Scientist: The target is a DUF86 domain-containing protein from the FCB group: MSVRSDAIFVLHILDAADKIAAYVKDLSEDAFRERSMVHDAVIRQIEIIGEATKNLSPEFRASHSAIPWGDMAGMRDKLIHGYMGVDLQAVWDTARDDVPALSSYLRRVVGSGEGSNGT

The starting design is a 68-residue minibinder: MKDFERLAVRTVKRVVDEYPGLTMAQLQRRARRAFRREAGDGVTEREVEIADDLMDVLVTVALRRLRQ

Structure prediction before any mutation:
């Protein structure tokens, strides 16, 4: 898969992360738990992040090998407990901690790095 | 993996292992401080910024693995 395709998947991750940030902005965890439509919206964006991560090339992942890509790609799977439904604590933690951290990293190394102009 | 990235990975492993009762934010702050102390002048400002973001990710994953 080409570098051009990886850039598209990174943009999908960053866009989904921006939406998650907007959905949970200024919410407490308690307020989040009361808003089922926000849960659904956040989970949908987490699924998008996981799928985009799975589509990143082996070359891209090797260039950023300190990131645990398996954990990122499986992000949605840890939120659903089969028949018992959604783990709201895990959704909240993923939305507030994991997603912003991954987004900040990707913005720094891809979006702001302007290609190969490192020192 | 670059040298500063290997340092970031080792630092998070050490901090999470040494301070199992701390919060995510506390672990992230400790990891950032420990990284800077060990790296000293051997890293650029850009590398520190990348390492900080990397360590934030690594702490979130480490804590989630411990709680599964």
């Amino acid at each position: 898969m080409s570098v051009r395709s990886d850039a598209i998947f990174v943009l999908h991750i960053l866009d989904a992360a921006d939406k998650i940030a907007a959905y949970v902005k200024d919410l407490s965890e308690d307020a989040f738990r009361e808003r089922s439509m926000v849960h659904d919206a956040v989970i949908r964006q987490i699924e998008i992040i996981g799928e985009a991560t799975k589509n990143l090339s082996p070359e891209f992942r090797a260039s950023h090998s300190a990131i645990p890509w398996g954990d990122m790609a499986g992000m949605r799977d840890k939120l659903i407990h089969g028949y018992m439904g959604v783990d709201l604590q895990a959704v909240w933690d993923t939305a507030r901690d994991d997603v912003p951290a991954l987004s900040s990293y990707l913005r720094r190394v891809v979006g702001s790095g302007e290609g190969s102009n490192g020192t | 993996m670059k040298d500063f990235e290997r340092l970031a990975v080792r630092t998070v492993k050490r901090v999470v292992d040494e301070y199992p009762g701390l919060t995510m934010a506390q672990l992230q702050r400790r990891a950032r401080r420990a990284f800077r102390r060990e790296a000293g002048d051997g890293v650029t400002e850009r590398e520190v910024e990348i390492a900080d973001d990397l360590m934030d990710v690594l702490v979130t994953v480490a804590l989630r693995r411990l709680r599964q």

Where do they meet?

Colleague: Mostly along the binder's third helix. Its Ile50, Leu54, Val57, Leu58 and Val61 cover a largely nonpolar target patch that includes Ala66, Ile67, Pro68, Ala101, Tyr105 and Val109. At one end, binder Glu49 and Asp53 form salt bridges with target Arg108. At the other, binder Arg64 and Arg65 pair with target Asp98 and Asp71, respectively. The structures, and the binding outcomes drawn from them, are computed rather than measured.

Scientist: Does changing binder Arg46 to Asn cost us any binding?

Colleague: Yes, predicted binding drops. Arg46, in helix 3, hydrogen bonds to the backbone of target Arg108. The shorter Asn loses that bond and only grazes target Ser112. A new contact between binder Ile50 and target Tyr105 apparently doesn't compensate.

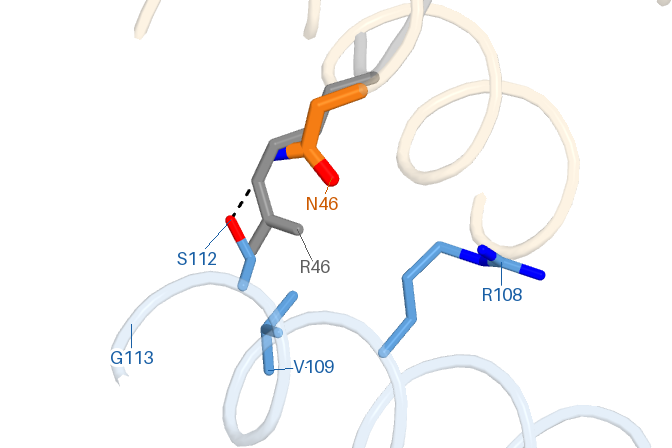
Arg46 to Asn, with the old side chain gray, the new one orange, and target Arg108, Val109, Ser112 and Gly113 blue. These views use one predicted model apiece and draw its polar contacts as dashes; some don't hold up in repeat predictions, and the text doesn't count them.

Scientist: Imagine the starting design with Thr11 to Ile, Gly21 to Asn and Asp53 to Glu. How would its affinity compare?

Colleague: It is predicted to be far lower, with no reliable bound arrangement. Binder Thr11 and Gly21 make no steady target contact, whereas Asp53 hydrogen bonds to target Ser104, rests against Tyr105 and pairs with Arg108. That makes position 53 the suspect, though this mutant can't separate the three.

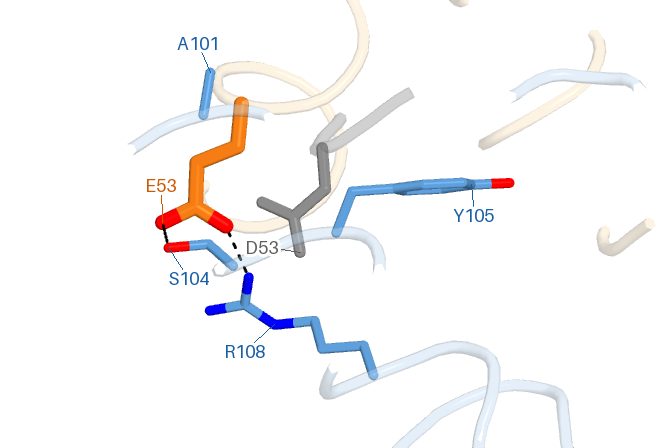
Asp53 to Glu beside target Ala101, Ser104, Tyr105 and Arg108.

Scientist: How would binding shift if the binder took on Ile50 to Trp, Leu54 to Trp and Val57 to Met?

Colleague: It would likely weaken greatly, and the binder's placement becomes uncertain. Ile50 originally touches target Arg108 and Val109, Leu54 meets target Ala66, Ile67 and Tyr105, and Val57 meets target Ile67 and Ala101. The replacements are hydrophobic too, but together may be too bulky for the helix to lie flush.

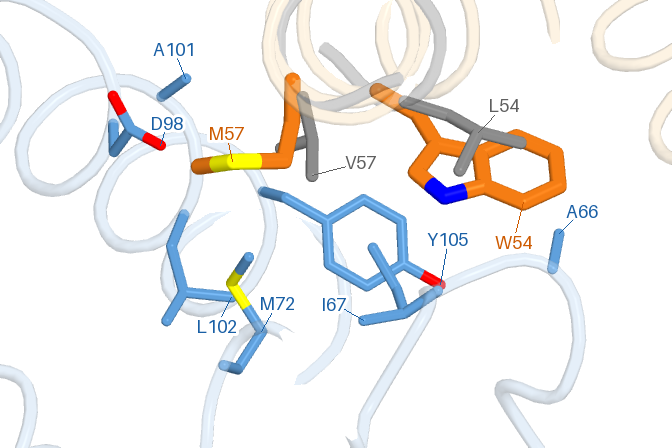
Leu54 to Trp and Val57 to Met, overlaid on the earlier pose, near target Ala66, Ile67, Ala101 and Tyr105.

Scientist: What do Glu5 to Tyr, Val9 to Ser and Leu54 to Val do to the binder's affinity?

Colleague: They lower predicted affinity sharply, leaving no dependable complex. In helix 1, Glu5 and Val9 skim target Ala66, and Glu5 also brushes target Tyr105. Shortening Leu54 could leave a gap over the same nonpolar patch, but any of the three may contribute.

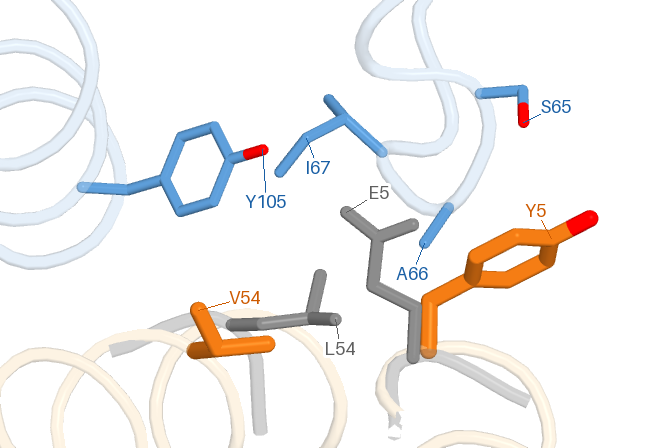
Glu5 to Tyr and Leu54 to Val, overlaid on the earlier pose, near target Ala66, Ile67 and Tyr105.

Scientist: Is it correct to say that the Val43 to Pro mutant outperforms the starting design?

Colleague: Yes, it is predicted to bind better and becomes the best design so far. Neither residue has a steady target contact, so contacts don't explain the gain. Proline restricts the backbone and may steady the loop leading into helix 3.

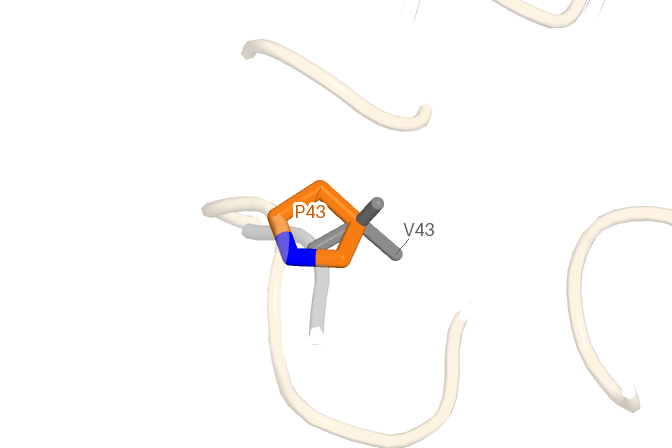
Val43 to Pro, with no target residue close enough to draw.

Scientist: With Pro43 carried forward, do Lys2 to Ser, Gly40 to Pro and Gln68 to Arg cost us anything?

Colleague: Yes, much of the predicted binding is lost, and no clear docking emerges. All three sit in binder loops, and only Gln68 even grazes the target, at Lys78. The contacts offer little explanation, though Gly40 may need a backbone shape that proline can't adopt.

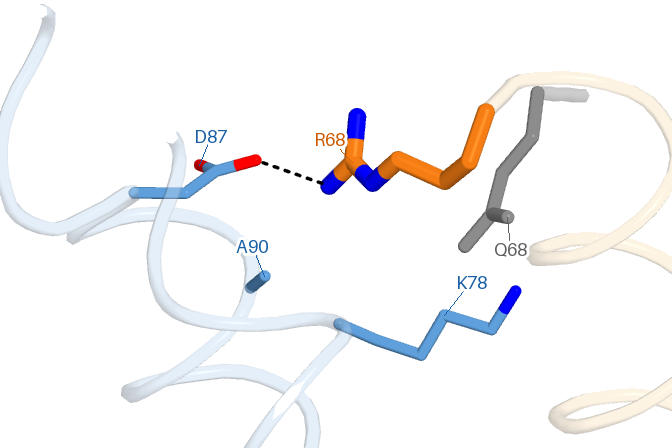
Gln68 to Arg near target Lys78, Asp87 and Ala90.

Scientist: Suppose a mutant differs from the best design so far only by Met1 to Leu, Val61 to Leu and Gln68 to Leu. How does it compare?

Colleague: Its computed affinity is far lower, and its position on the target is unresolved. Beforehand, Met1 touches target Ala66, Gln68 skims target Lys78, and Val61 fits against target Pro68 and Asp71. A longer side chain at 61 might crowd that spot, but its effect isn't isolated here.

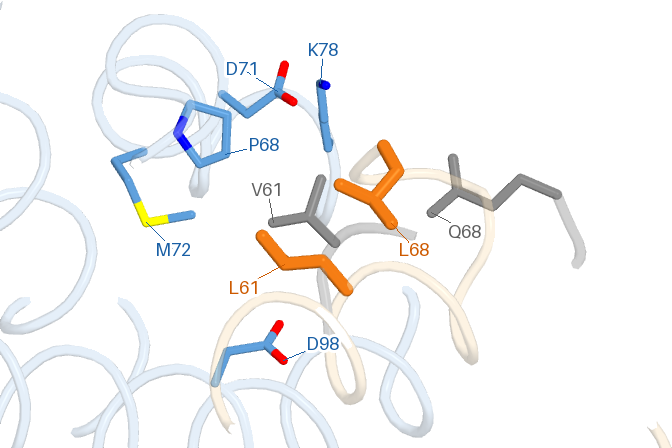
Val61 to Leu and Gln68 to Leu near target Pro68, Asp71 and Lys78.

Scientist: How would binding shift with Asp53 to Glu alone?

Colleague: It would likely weaken drastically, with no trustworthy bound structure. Glu keeps the charge but adds a methylene, which probably moves the carboxylate away from where it can engage both target Ser104 and Arg108. This mutation could by itself account for the loss in the earlier triple mutant containing it.

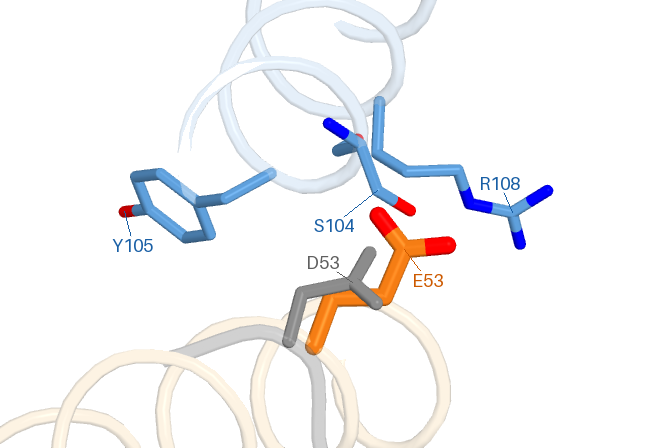
Asp53 to Glu beside target Ser104, Tyr105 and Arg108.

Scientist: What does Arg46 to Glu do to the binder's affinity?

Colleague: It lowers it in the prediction. Here Arg46 hydrogen bonds to target Ser112 and the backbone of Arg108, while Glu makes no lasting contact. Losing a long hydrogen bond donor would fit the Asn result too. Binder Arg67 gains a salt bridge to target Asp93, apparently not enough to compensate.

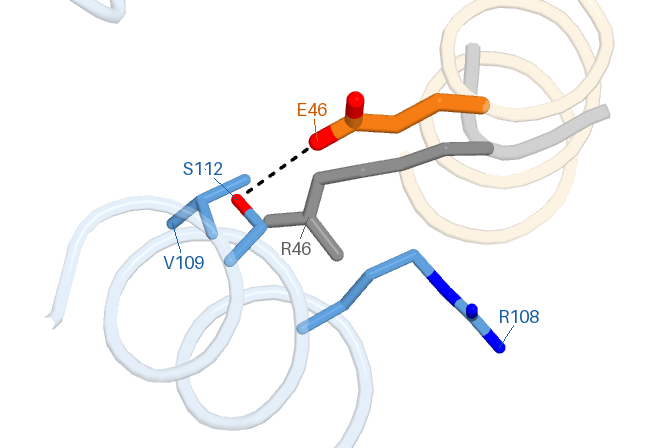
Arg46 to Glu near target Arg108, Val109 and Ser112.

Scientist: Is it fair to say that the Glu5 to Leu mutant outperforms the best design so far?

Colleague: No, it is predicted to bind far worse and can't be placed reliably. Glu5 only brushes target Ala66 and Tyr105, so its contacts don't explain so large a loss.

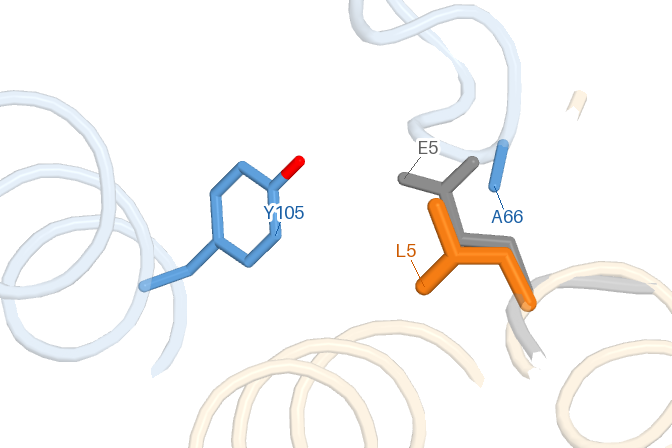
Glu5 to Leu, overlaid on the earlier pose, near target Ala66 and Tyr105.

Scientist: Does Glu49 to Tyr cost the binder anything?

Colleague: Yes, predicted binding falls steeply, and no convincing complex forms. Glu49 lies against target Arg108, forming a salt bridge and a hydrogen bond involving the backbone. Tyrosine is bulky and neutral, so the missing charge pair is a plausible cause.

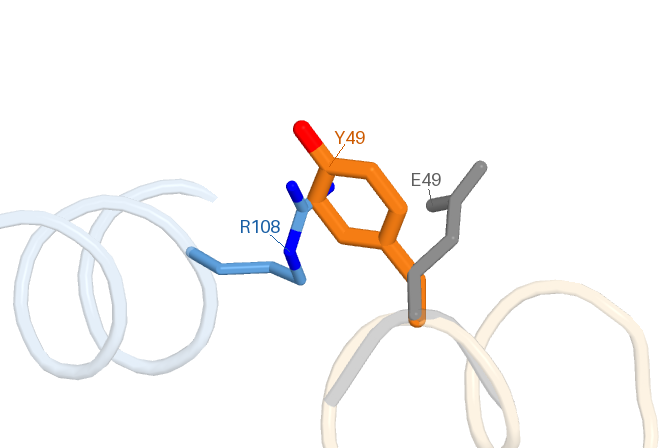
Glu49 to Tyr, overlaid on the earlier pose, beside target Arg108.

Scientist: Picture the best design so far with only Leu66 to Arg added. How would its affinity compare?

Colleague: It is predicted to be higher, so Arg66 joins Pro43 in the best design so far. Neither side chain at this helix 3 position steadily touches the target, leaving the cause open. Arginine may simply suit a solvent-facing spot better than leucine.

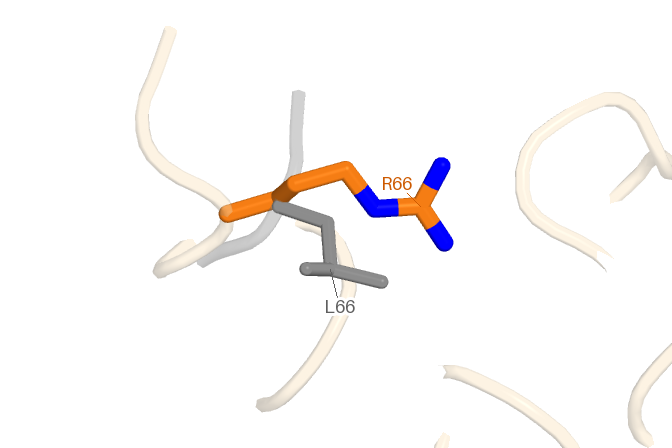
Leu66 to Arg, with no target residue near enough to show.

Scientist: How would binding shift if that design took on Thr60 to Ile?

Colleague: It would likely weaken a great deal. Both side chains sit against target Asp97 and Asp98, so the contacts don't reveal why. Ile gives up a hydroxyl beside two carboxylates, but no hydrogen bond from that hydroxyl to the target is modelled.

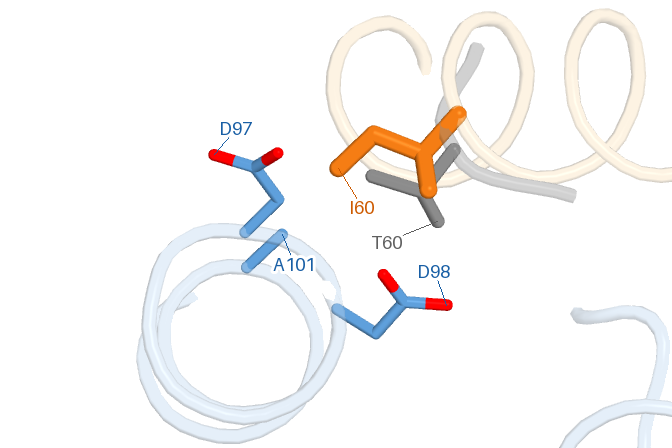
Thr60 to Ile beside target Asp97, Asp98 and Ala101.

Scientist: What does Asp53 to Ile do to affinity?

Colleague: It cuts predicted affinity severely, leaving the binding mode undefined. Ile can supply neither Asp53's hydrogen bond to target Ser104 nor its salt bridge to Arg108. Taken with the Glu result, this suggests that both charge and reach matter.

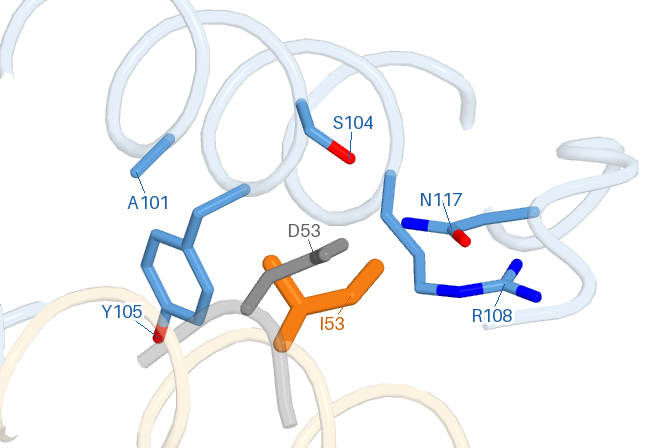
Asp53 to Ile near target Ser104, Tyr105 and Arg108.

Scientist: Would you say the Val61 to Trp mutant beats the best design so far?

Colleague: No, its modelled binding is far weaker, with no settled placement. Val61 nestles against target Pro68 and Asp71, where an indole ring probably lacks room. That agrees with the crowding suspected for Leu.

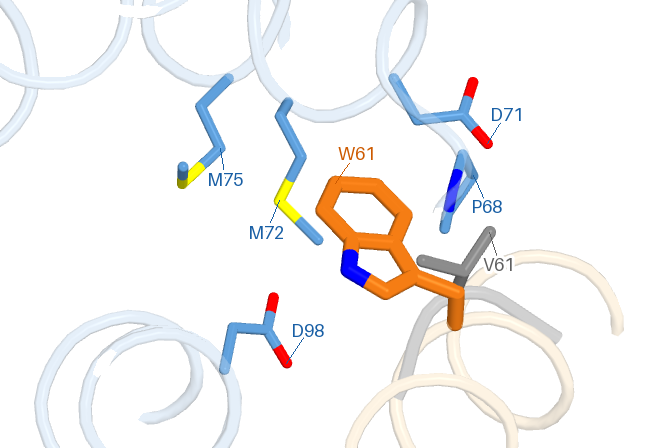
Val61 to Trp near target Pro68, Asp71, Met72 and Met75.

Scientist: Do Val48 to Thr, Asp53 to Glu and Arg67 to Ala cost us binding?

Colleague: Yes, the predicted loss is large, and the complex is again uncertain. In helix 3 of the best design so far, Val48 and Arg67 have no steady target partner. Glu53 probably upsets the contacts with target Ser104 and Arg108, and the other mutations don't rescue it.

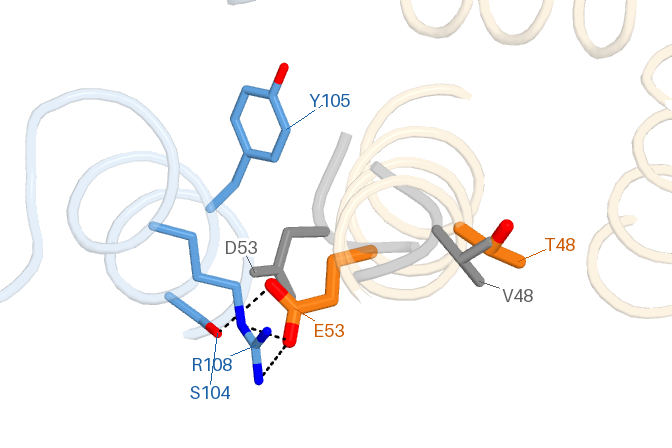
Asp53 to Glu and Val48 to Thr, with target Ser104, Tyr105 and Arg108.

Scientist: Imagine a version differing only by Tyr19 to Asn, Arg46 to Glu and Thr60 to Ile. How would its affinity compare?

Colleague: It is predicted to be higher, and all three are carried into the best design so far. The contacts don't explain this. Binder loop position 19 has no steady target contact either way, Glu46 loses the hydrogen bond to target Arg108's backbone, and Ile60 lies against target Asp97 and Asp98 as Thr does. Glu46 and Ile60 each lower predicted binding alone, so their effects seem to depend on context. Asn19 is never tried alone, so the credit belongs to the combination.

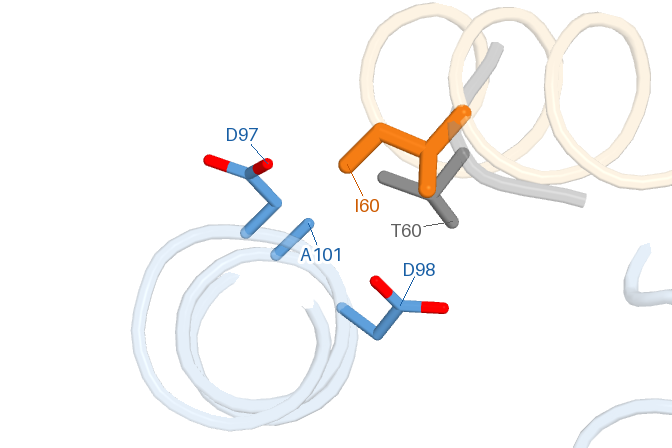
Thr60 to Ile with target Asp97, Asp98 and Ala101.

Scientist: How would binding shift if this binder took on Met1 to Gln, Asp53 to Val and Arg64 to His?

Colleague: It would likely become far weaker, with no credible docking. Met1 touches target Ala66, Asp53 engages target Ser104 and Arg108, and Arg64 now pairs with both target Asp97 and Asp98. Val and the mostly neutral His would presumably remove salt bridges at both ends of the helix, though each mutation's share is unknown.

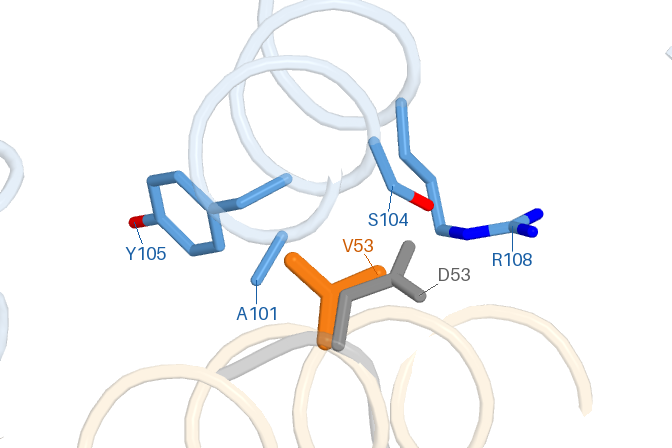
Asp53 to Val, overlaid on the earlier pose, near target Ser104, Tyr105 and Arg108.

Scientist: What do Glu49 to Val, Val61 to Ile and Arg67 to Glu do to the binder's affinity?

Colleague: They greatly lower computed affinity. Val49 still touches target Arg108 but loses the salt bridge. Ile61 keeps target Pro68 and Asp71 and adds Met72, while Glu67 loses arginine's faint contact with target Asp93. The lost charge pair would fit the Tyr49 result, but these effects aren't separated.

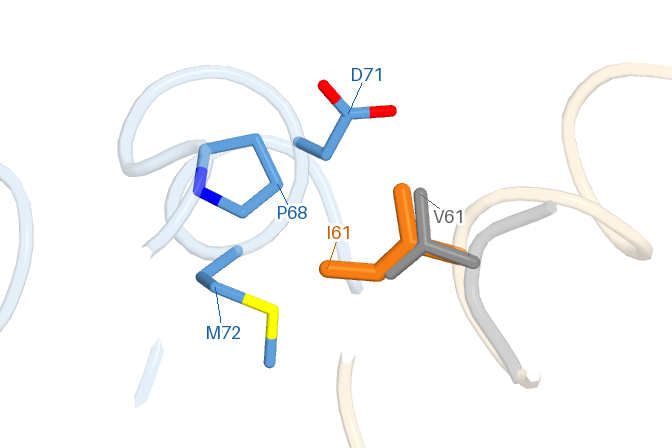
Val61 to Ile beside target Pro68, Asp71 and Met72.

Scientist: Which design comes out best overall?

Colleague: The one carrying Tyr19 to Asn, Val43 to Pro, Arg46 to Glu, Thr60 to Ile and Leu66 to Arg. It is predicted to bind far better than the start, with a confidently modelled interface: MKDFERLAVRTVKRVVDENPGLTMAQLQRRARRAFRREAGDGPTEEEVEIADDLMDVLVIVALRRRRQ

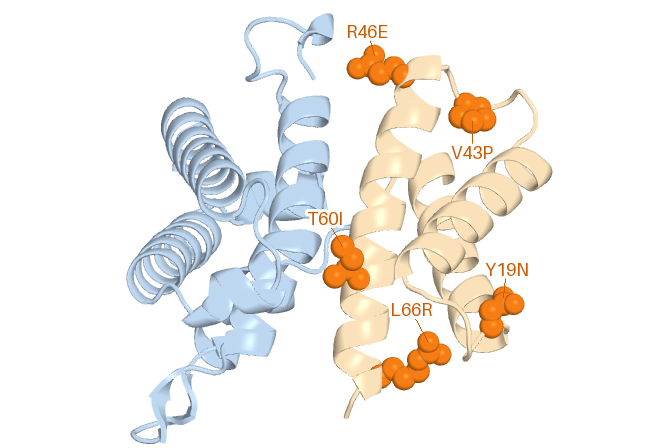
The final complex, with the target pale blue, the binder pale orange and side chains that differ from the start as orange spheres.

Scientist: What does this target want from a binder?

Colleague: The predictions favor a helix with a nonpolar middle and oppositely charged ends. Binder Asp53 offers a short acidic side chain to target Ser104 and Arg108, supported by the acidic Glu49. Ile50, Leu54, Val57, Leu58 and Val61 supply modestly sized hydrophobic side chains. Arg64 and Arg65 bring positive charge to target Asp97, Asp98 and Asp71, although neither is varied alone.

Away from the interface, the predictions favor binder Pro43 and Arg66, while Asn19, Glu46 and the interface residue Ile60 are supported only as a set. They argue against lengthening or neutralizing Asp53, removing Glu49's charge, putting Leu in place of Glu5, and crowding the hydrophobic face, especially at Val61.